The target is a STAS domain-containing protein from Enorma.

Target sequence: MEEAGLDVRVVDGAPTARIALSGRLDTVSAPAFQEQALSLVADATTFVLDCSELSYLSSAGLRTLLLIHKRLMAKGARLALDGVVSSVRDVLDLTGFSGIFDVLG

Starting nanobody, numbered sequentially along the chain: QVQLQESGGGLVQPGGSLRLSCAASGSSISGLVMGWYRQAPGKQRELVAAVNSEGLTKYADSVKGRFTISRDNAKNTVYLQMNSLKPEDTAVYYCTALDVAIVEEYWGQGTQVTVSS

Predicted structure:
């Protein structure tokens, strides 16, 4: 049984977009999150995901983060991840994406 | 694409040891992030241990010092040595592979580990 376990909250909109994530970014939650995030990328000059309550990141979640990052790179910006907890940080380190995204603090 | 087959699960007493093996076929594991996840009844799936293609290892806090992941690229096999087993380690253990270049993950069918007296 799949659980929809991601809460997505827009803390600040463009141009200094900040989105807070709570729960799990996985196959079930990634499509809706992607749609919300991409709607803000077009006008963003700074794009930060608050990951302090993000407890799980699957390959589907990684693909979504990479897509957002590529869209930001096309306009000279980068994806920043703030407050990343150890379980998610381990995934980023193992995959090398910690060197691609701006992992804050 | 890679296919993963776990082995080595079973019933063991608390304090005992088991070694899980994960044989891969279809592709080499040498460039993949290899890992073990577990899921106990009524609980969410959690990462237990992983090792990337450069040898970086990561472990869940609950297993640090007791479990060791290793990979043998020549045998296309990944191992999880589980020592000092506790009843809370009871779960289905899944071998996983992640191809970072295409962000694709592969899962085995799982092997049951039961720690009980």
């Amino acid at each position: 049984m799949e659980e929809a376990g991601l809460d997505v909250r827009v803390v600040d909109g463009a141009p200094t977009a900040r989105i807070a994530l709570s729960g799990r970014l996985d196959t079930v939650s990634a499509p809706a999150f992607q749609e919300q995030a991409l709607s803000l990328v077009a006008d963003a000059t700074t794009f930060v995901l608050d990951c302090s309550e993000l407890s799980y990141l699957s390959s589907a979640g990684l693909r979504t983060l990479l897509l957002i990052h590529k869209r930001l790179m096309a306009k000279g910006a980068r994806l920043a991840l703030d407050g990343v907890v150890s379980s998610v940080r381990d995934v980023l380190d193992l995959t090398g994406f910690s060197g691609i995204f701006d992992v804050l603090g | 694409q890679v296919q993963l087959q776990e082995s080595g699960g079973g019933l063991v007493q608390p304090g005992g040891s088991l070694r899980l093996s994960c044989a891969a076929s279809g592709s080499s594991i040498s460039g993949l992030v290899m890992g073990w996840y577990r899921q106990a009844p009524g609980k969410q799936r959690e990462l237990v241990a992983a090792v990337n293609s450069e040898g970086l290892t990561k472990y869940a806090d609950s297993v640090k010092g007791r479990f060791t992941i290793s990979r043998d690229n020549a045998k296309n096999t990944v191992y999880l040595q589980m020592n000092s087993l506790k009843p809370e380690d009871t779960a289905v253990y899944y071998c996983t592979a992640l191809d970072v270049a295409i962000v694709e993950e592969y899962w085995g069918q799982g092997t049951q580990v039961t720690v009980s007296s």

All structures and outcomes here come from computation, and none has been measured by experiment.

## Step 1: positions 52 and 98

Which way does affinity shift with serine in place of the binder's Asn52 and glycine in place of Leu98? Sharply downward, the prediction says. In the parent sequence, Asn52 in CDR2 rests against the target's Leu94 and hydrogen-bonds to its backbone, while Leu98 in CDR3 grazes the target's Ser59, Leu62 and Thr95. Both swaps shorten a side chain, and no reliable binding arrangement emerges to show which matters.

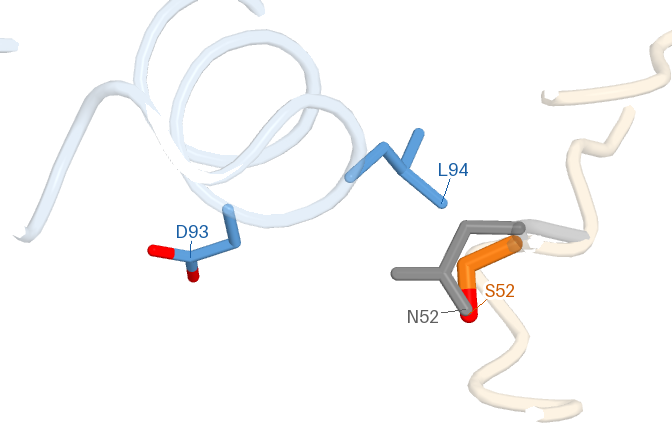
Serine in place of Asn52, overlaid on the parent pose near the target's Asp93 and Leu94, with the old side chain gray, the new one orange and target residues blue. Each close-up shows one of several predicted models, with close polar atoms joined by dashes; a bond that most other predictions lack is treated as absent in the text.

## Step 2: positions 56 and 103

What do lysine in place of Leu56 and isoleucine in place of Val103 do to affinity? They are predicted to reduce it. In CDR2, Leu56 lies against the target's Asp93, which lysine only brushes. In CDR3, isoleucine keeps valine's backbone hydrogen bond to the target's Arg63 but trades Leu62 for Phe97. The binder's Val33 and Ala50 also slip off the target's Leu94, which may contribute.

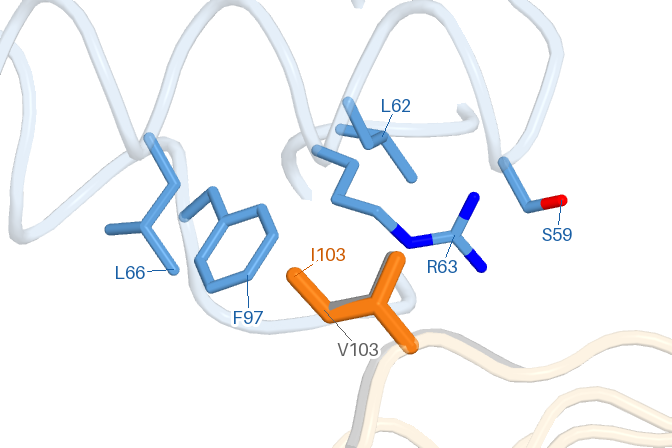
Isoleucine in place of Val103, with the target's Ser59, Leu62, Arg63 and Phe97.

## Step 3: positions 56, 100 and 105

Does the binder hold on as well with glutamine in place of Leu56, serine in place of Val100 and arginine in place of Glu105? No, its predicted hold is far weaker, and its placement is uncertain. In the parent's CDR3, Val100 covers the target's Thr95 and Phe97, and Glu105 hydrogen-bonds to the target's Ser59. Making a greasy contact polar or reversing a charge could each be costly.

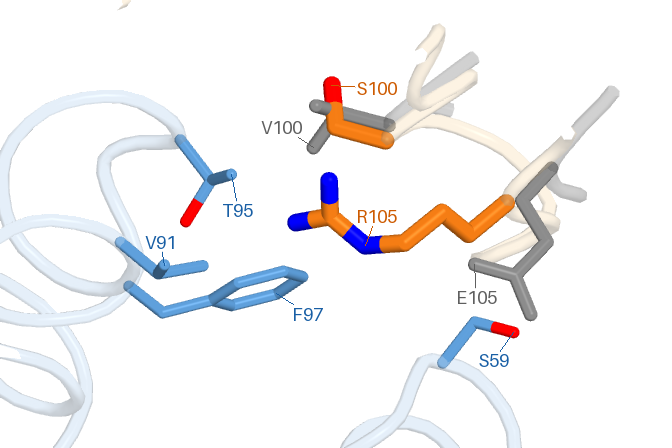
Arginine in place of Glu105 and serine in place of Val100, near the target's Ser59, Thr95 and Phe97.

## Step 4: positions 56 and 98

Where does affinity go with lysine in place of Leu56 and phenylalanine in place of Leu98? Upward, by prediction, and this becomes the parent sequence. Where leucine only grazed the surface, Phe98 settles against the target's Ser59, Leu62, Thr95 and Phe97. Lys56 shifts contact from the target's Asp93 to Leu94. An aromatic ring filling a largely hydrophobic patch is a plausible explanation, though neither swap is tested alone.

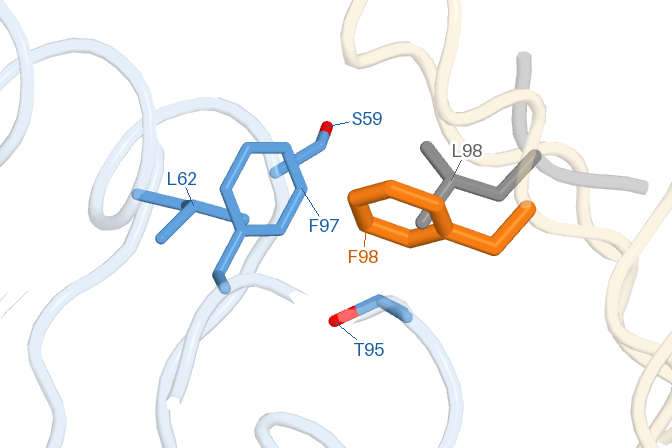
Phenylalanine in place of Leu98, with the target's Ser59, Leu62, Thr95 and Phe97.

## Step 5: positions 52, 56 and 105

What is the effect of phenylalanine in place of Asn52, leucine in place of Lys56 and leucine in place of Glu105? Computed affinity falls steeply, and no convincing complex forms. The parent's Asn52 and Glu105 hydrogen-bond to the target's backbone at Leu94 and Ser59, respectively. Their hydrocarbon replacements cannot make side-chain hydrogen bonds, which may explain the fall.

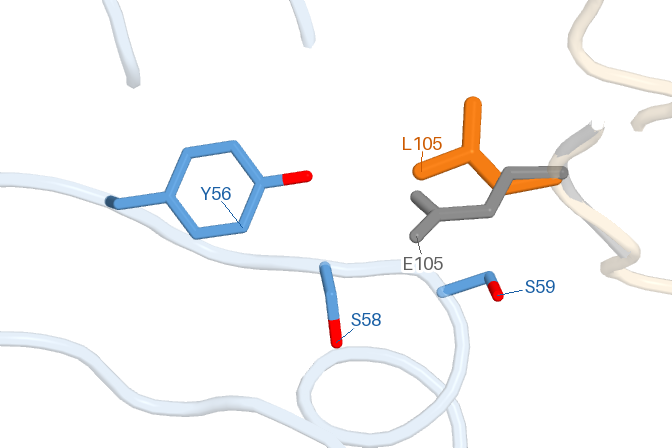
Leucine in place of Glu105, overlaid on the parent pose near the target's Tyr56, Ser58 and Ser59.

## Step 6: positions 51 and 59

Is the hold as good with isoleucine in place of Val51 and phenylalanine in place of Tyr59? Yes, about the same in the model, and the parent sequence stays. Before and after, these CDR2 positions merely skim the target's Leu94 and Asp90, respectively. Conservative swaps at the rim probably have little to disturb.

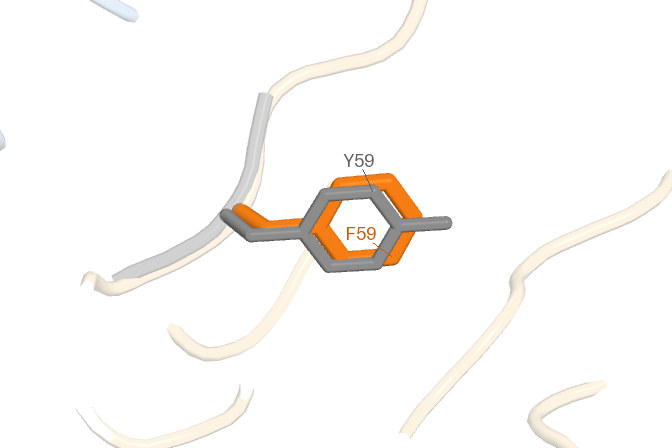
Phenylalanine in place of the binder's Tyr59, with no target residue close enough to draw.

## Step 7: positions 33 and 58

In which direction do glycine in place of Val33 and tyrosine in place of Lys58 move affinity? Far downward, the model suggests, leaving no dependable pose. Val33 in CDR1 presses on the target's Leu94 and Thr95, and Lys58 in CDR2 forms salt bridges with its Asp90 and Asp93. Glycine offers no side chain to that helix, and tyrosine no positive charge.

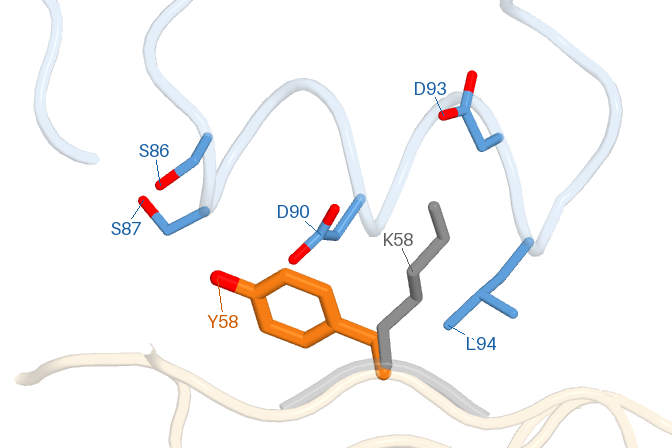
Tyrosine in place of Lys58, overlaid on the parent pose near the target's Asp90, Asp93 and Leu94.

## Step 8: positions 58 and 98

What about tyrosine in place of Lys58 with leucine in place of Phe98? Predicted affinity drops heavily, with no trustworthy pose. The swaps remove the charge facing the target's aspartates and the ring against its Leu62 and Phe97. The starting design docks with Leu98, so suspicion leans toward the lost charge.

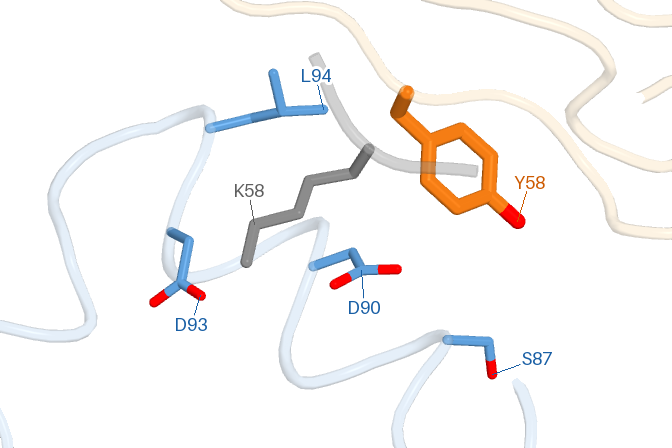
Tyrosine in place of Lys58, near the target's Ser87, Asp90, Asp93 and Leu94.

## Step 9: positions 59 and 98

Does the grip hold up with histidine in place of Tyr59 and tryptophan in place of Phe98? No, it is expected to weaken. Histidine loses tyrosine's faint touch on the target's Asp90. Tryptophan reaches the target's Ser58 and Val91 but gives up Phe97. The larger ring may fit less well, although histidine could share the blame.

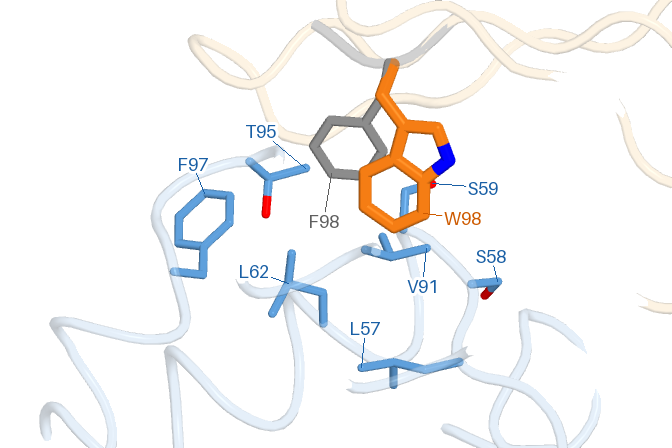
Tryptophan in place of Phe98, with the target's Ser58, Leu62, Val91 and Phe97.

## Step 10: positions 50, 51 and 59

Which way does affinity move with glycine in place of Ala50, glutamate in place of Val51 and phenylalanine in place of Tyr59? Upward in the prediction, so all three carry into the new parent sequence. Old and new, these CDR2 residues hardly reach the target's Leu94 or Asp90. The binder's Lys58 gains packing against the target's Asp93, but Lys56 and Val103 lose contact with the target's Leu94 and Leu66, respectively. The contacts do not clearly explain the improvement.

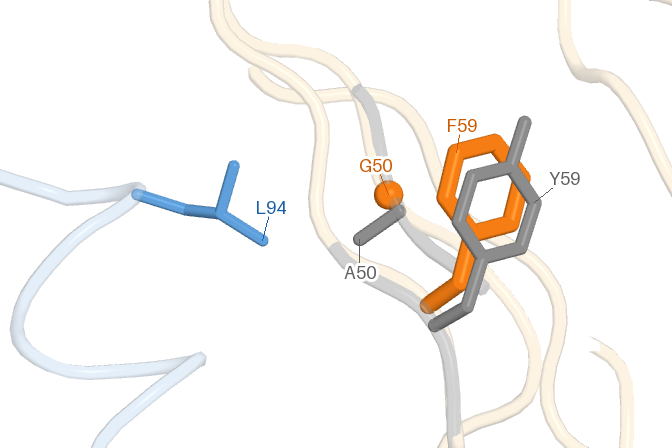
Glycine in place of Ala50 and phenylalanine in place of Tyr59, with the target's Leu94.

## Step 11: positions 58 and 98

On this parent, what do tyrosine in place of Lys58 and leucine in place of Phe98 do? They greatly reduce predicted affinity, and the binder again finds no settled position. The revised CDR2 apparently cannot make up for losing the salt bridges and the aromatic packing together.

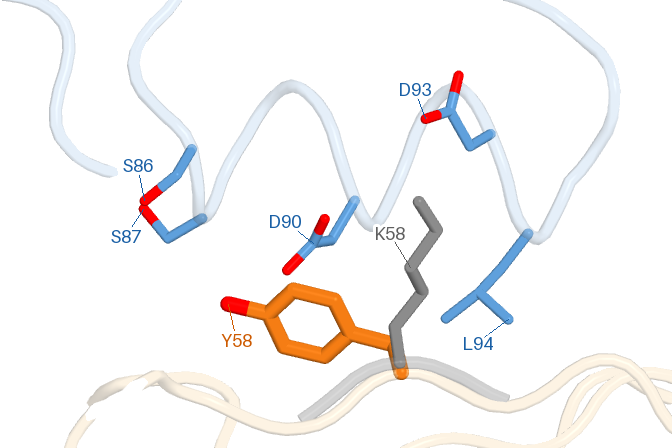
Tyrosine in place of Lys58, overlaid on the parent pose beside the target's Asp90, Asp93 and Leu94.

## Step 12: positions 98 and 104

Does the binder keep its hold with glycine in place of Phe98 and glycine in place of Glu104? No, modelled binding is much poorer, and the pose is unresolved. CDR3 loses both its ring and Glu104's salt bridge to the target's Arg63. Glycines may also make the loop floppier.

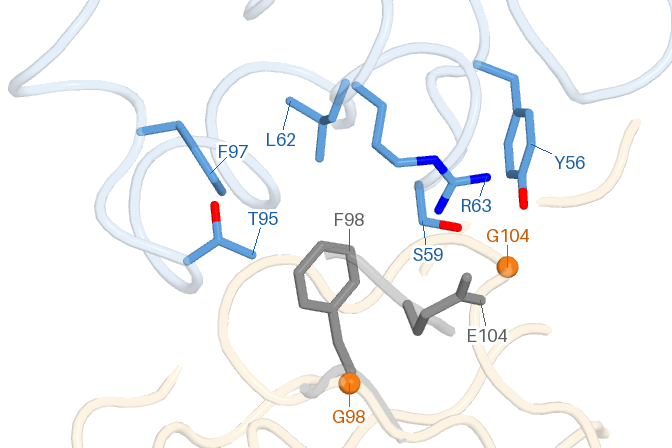
Glycines in place of Phe98 and Glu104, overlaid on the parent pose near the target's Leu62, Arg63 and Phe97.

## Step 13: positions 58 and 59

Where does affinity head with tyrosine in place of Lys58 and tyrosine in place of Phe59? Steeply down, by computation. Tyr58 lies against the target's Asp93 and Leu94 and hydrogen-bonds to the Asp93 backbone, but the salt bridges vanish, as does the binder's Asn52 hydrogen bond. Tyr59 makes no steady contact. Since tyrosine and phenylalanine seemed interchangeable there in step 6, losing lysine is the likelier cause.

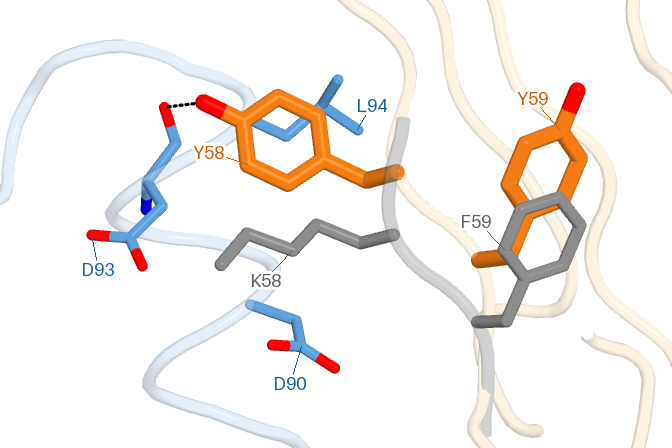
Tyrosines in place of Lys58 and Phe59, with the target's Asp90, Asp93 and Leu94.

## Step 14: positions 33 and 103

What comes of tyrosine in place of Val33 and tryptophan in place of Val103? A large predicted loss of affinity. Tyr33 still meets the target's Leu94. Trp103 reaches the target's Leu62, Leu66 and Phe97 and hydrogen-bonds to the Ser59 backbone, but valine's backbone bond to Arg63 is gone. The binder's Phe98 also loses the target's Leu62 and Phe97, suggesting that added bulk displaces useful contacts.

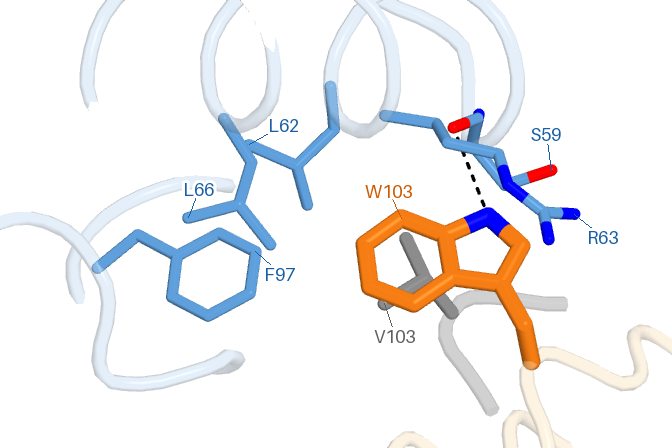
Tryptophan in place of Val103, with the target's Leu62, Arg63, Leu66 and Phe97.

## Step 15: positions 52 and 98

Is binding as firm with glycine in place of Asn52 and isoleucine in place of Phe98? No, it is predicted to loosen. Glycine loses the hydrogen bond to the target's Leu94 and scarcely reaches it. Isoleucine keeps only Thr95 from the target patch that phenylalanine covered. Either loss could account for the decline.

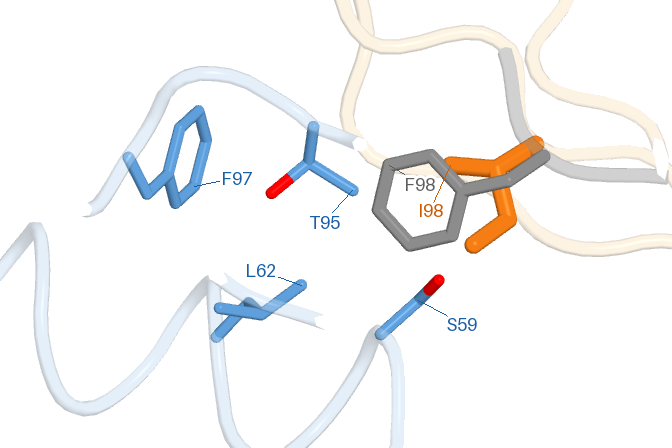
Isoleucine in place of Phe98, with the target's Ser59, Leu62, Thr95 and Phe97.

## Step 16: positions 59 and 105

How does affinity shift with lysine in place of Phe59 and leucine in place of Glu105? Strongly downward, the model says. Lysine, like phenylalanine, only skims the target's Asp90. Glu105 nestled against the target's Ser58 and Ser59 and hydrogen-bonded to the Ser59 backbone, whereas leucine hardly makes contact. The binder's framework Tyr37 also leaves the target's Tyr56. The missing polar anchor seems the likelier culprit.

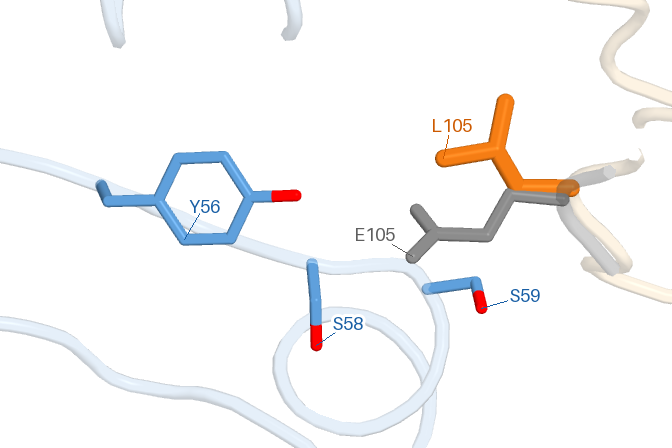
Leucine in place of Glu105, with the target's Tyr56, Ser58 and Ser59.

## What this target wants

The best design comes from step 10. It differs from the start by Gly50, Glu51, Lys56, Phe59 and Phe98, and is predicted to bind better, with a confidently modelled interface.

Final sequence: QVQLQESGGGLVQPGGSLRLSCAASGSSISGLVMGWYRQAPGKQRELVAGENSEGKTKFADSVKGRFTISRDNAKNTVYLQMNSLKPEDTAVYYCTAFDVAIVEEYWGQGTQVTVSS

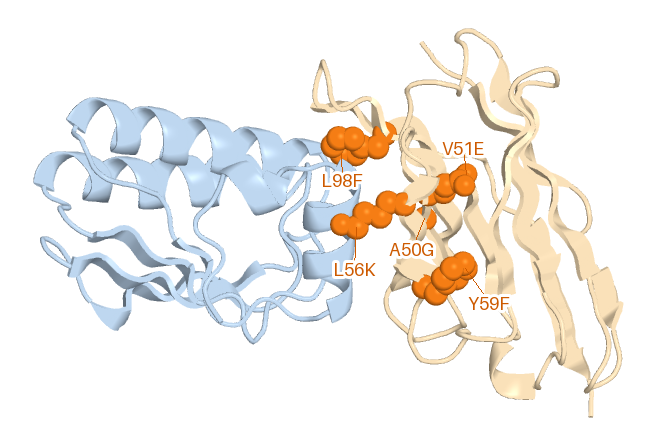
The final complex, with the target pale blue, the binder pale orange and side chains that differ from the start as orange spheres.

Because swaps always come in groups, each position's role is inferred. Along the target's helix at Asp90, Asp93 and Leu94, the predictions favor a positive Lys58 for the aspartates, with a compact Val33 and a hydrogen-bonding Asn52 at Leu94. For the hydrophobic patch around the target's Leu62, Thr95 and Phe97, they favor Phe98 with the small, greasy Val100 beside it. They also favor Val103 and the acidic Glu104 at the target's Arg63, and Glu105 at its Ser59. The framework's Tyr37 and Gln44 add contacts with the target's Tyr56 and Arg24.

The binder's positions 50, 51 and 59 sit at the rim and appear to allow some change. Elsewhere, the predictions argue against removing the charge at 58, putting leucine at 105, cutting contact residues down to glycine, or crowding 98 or 103 with tryptophan.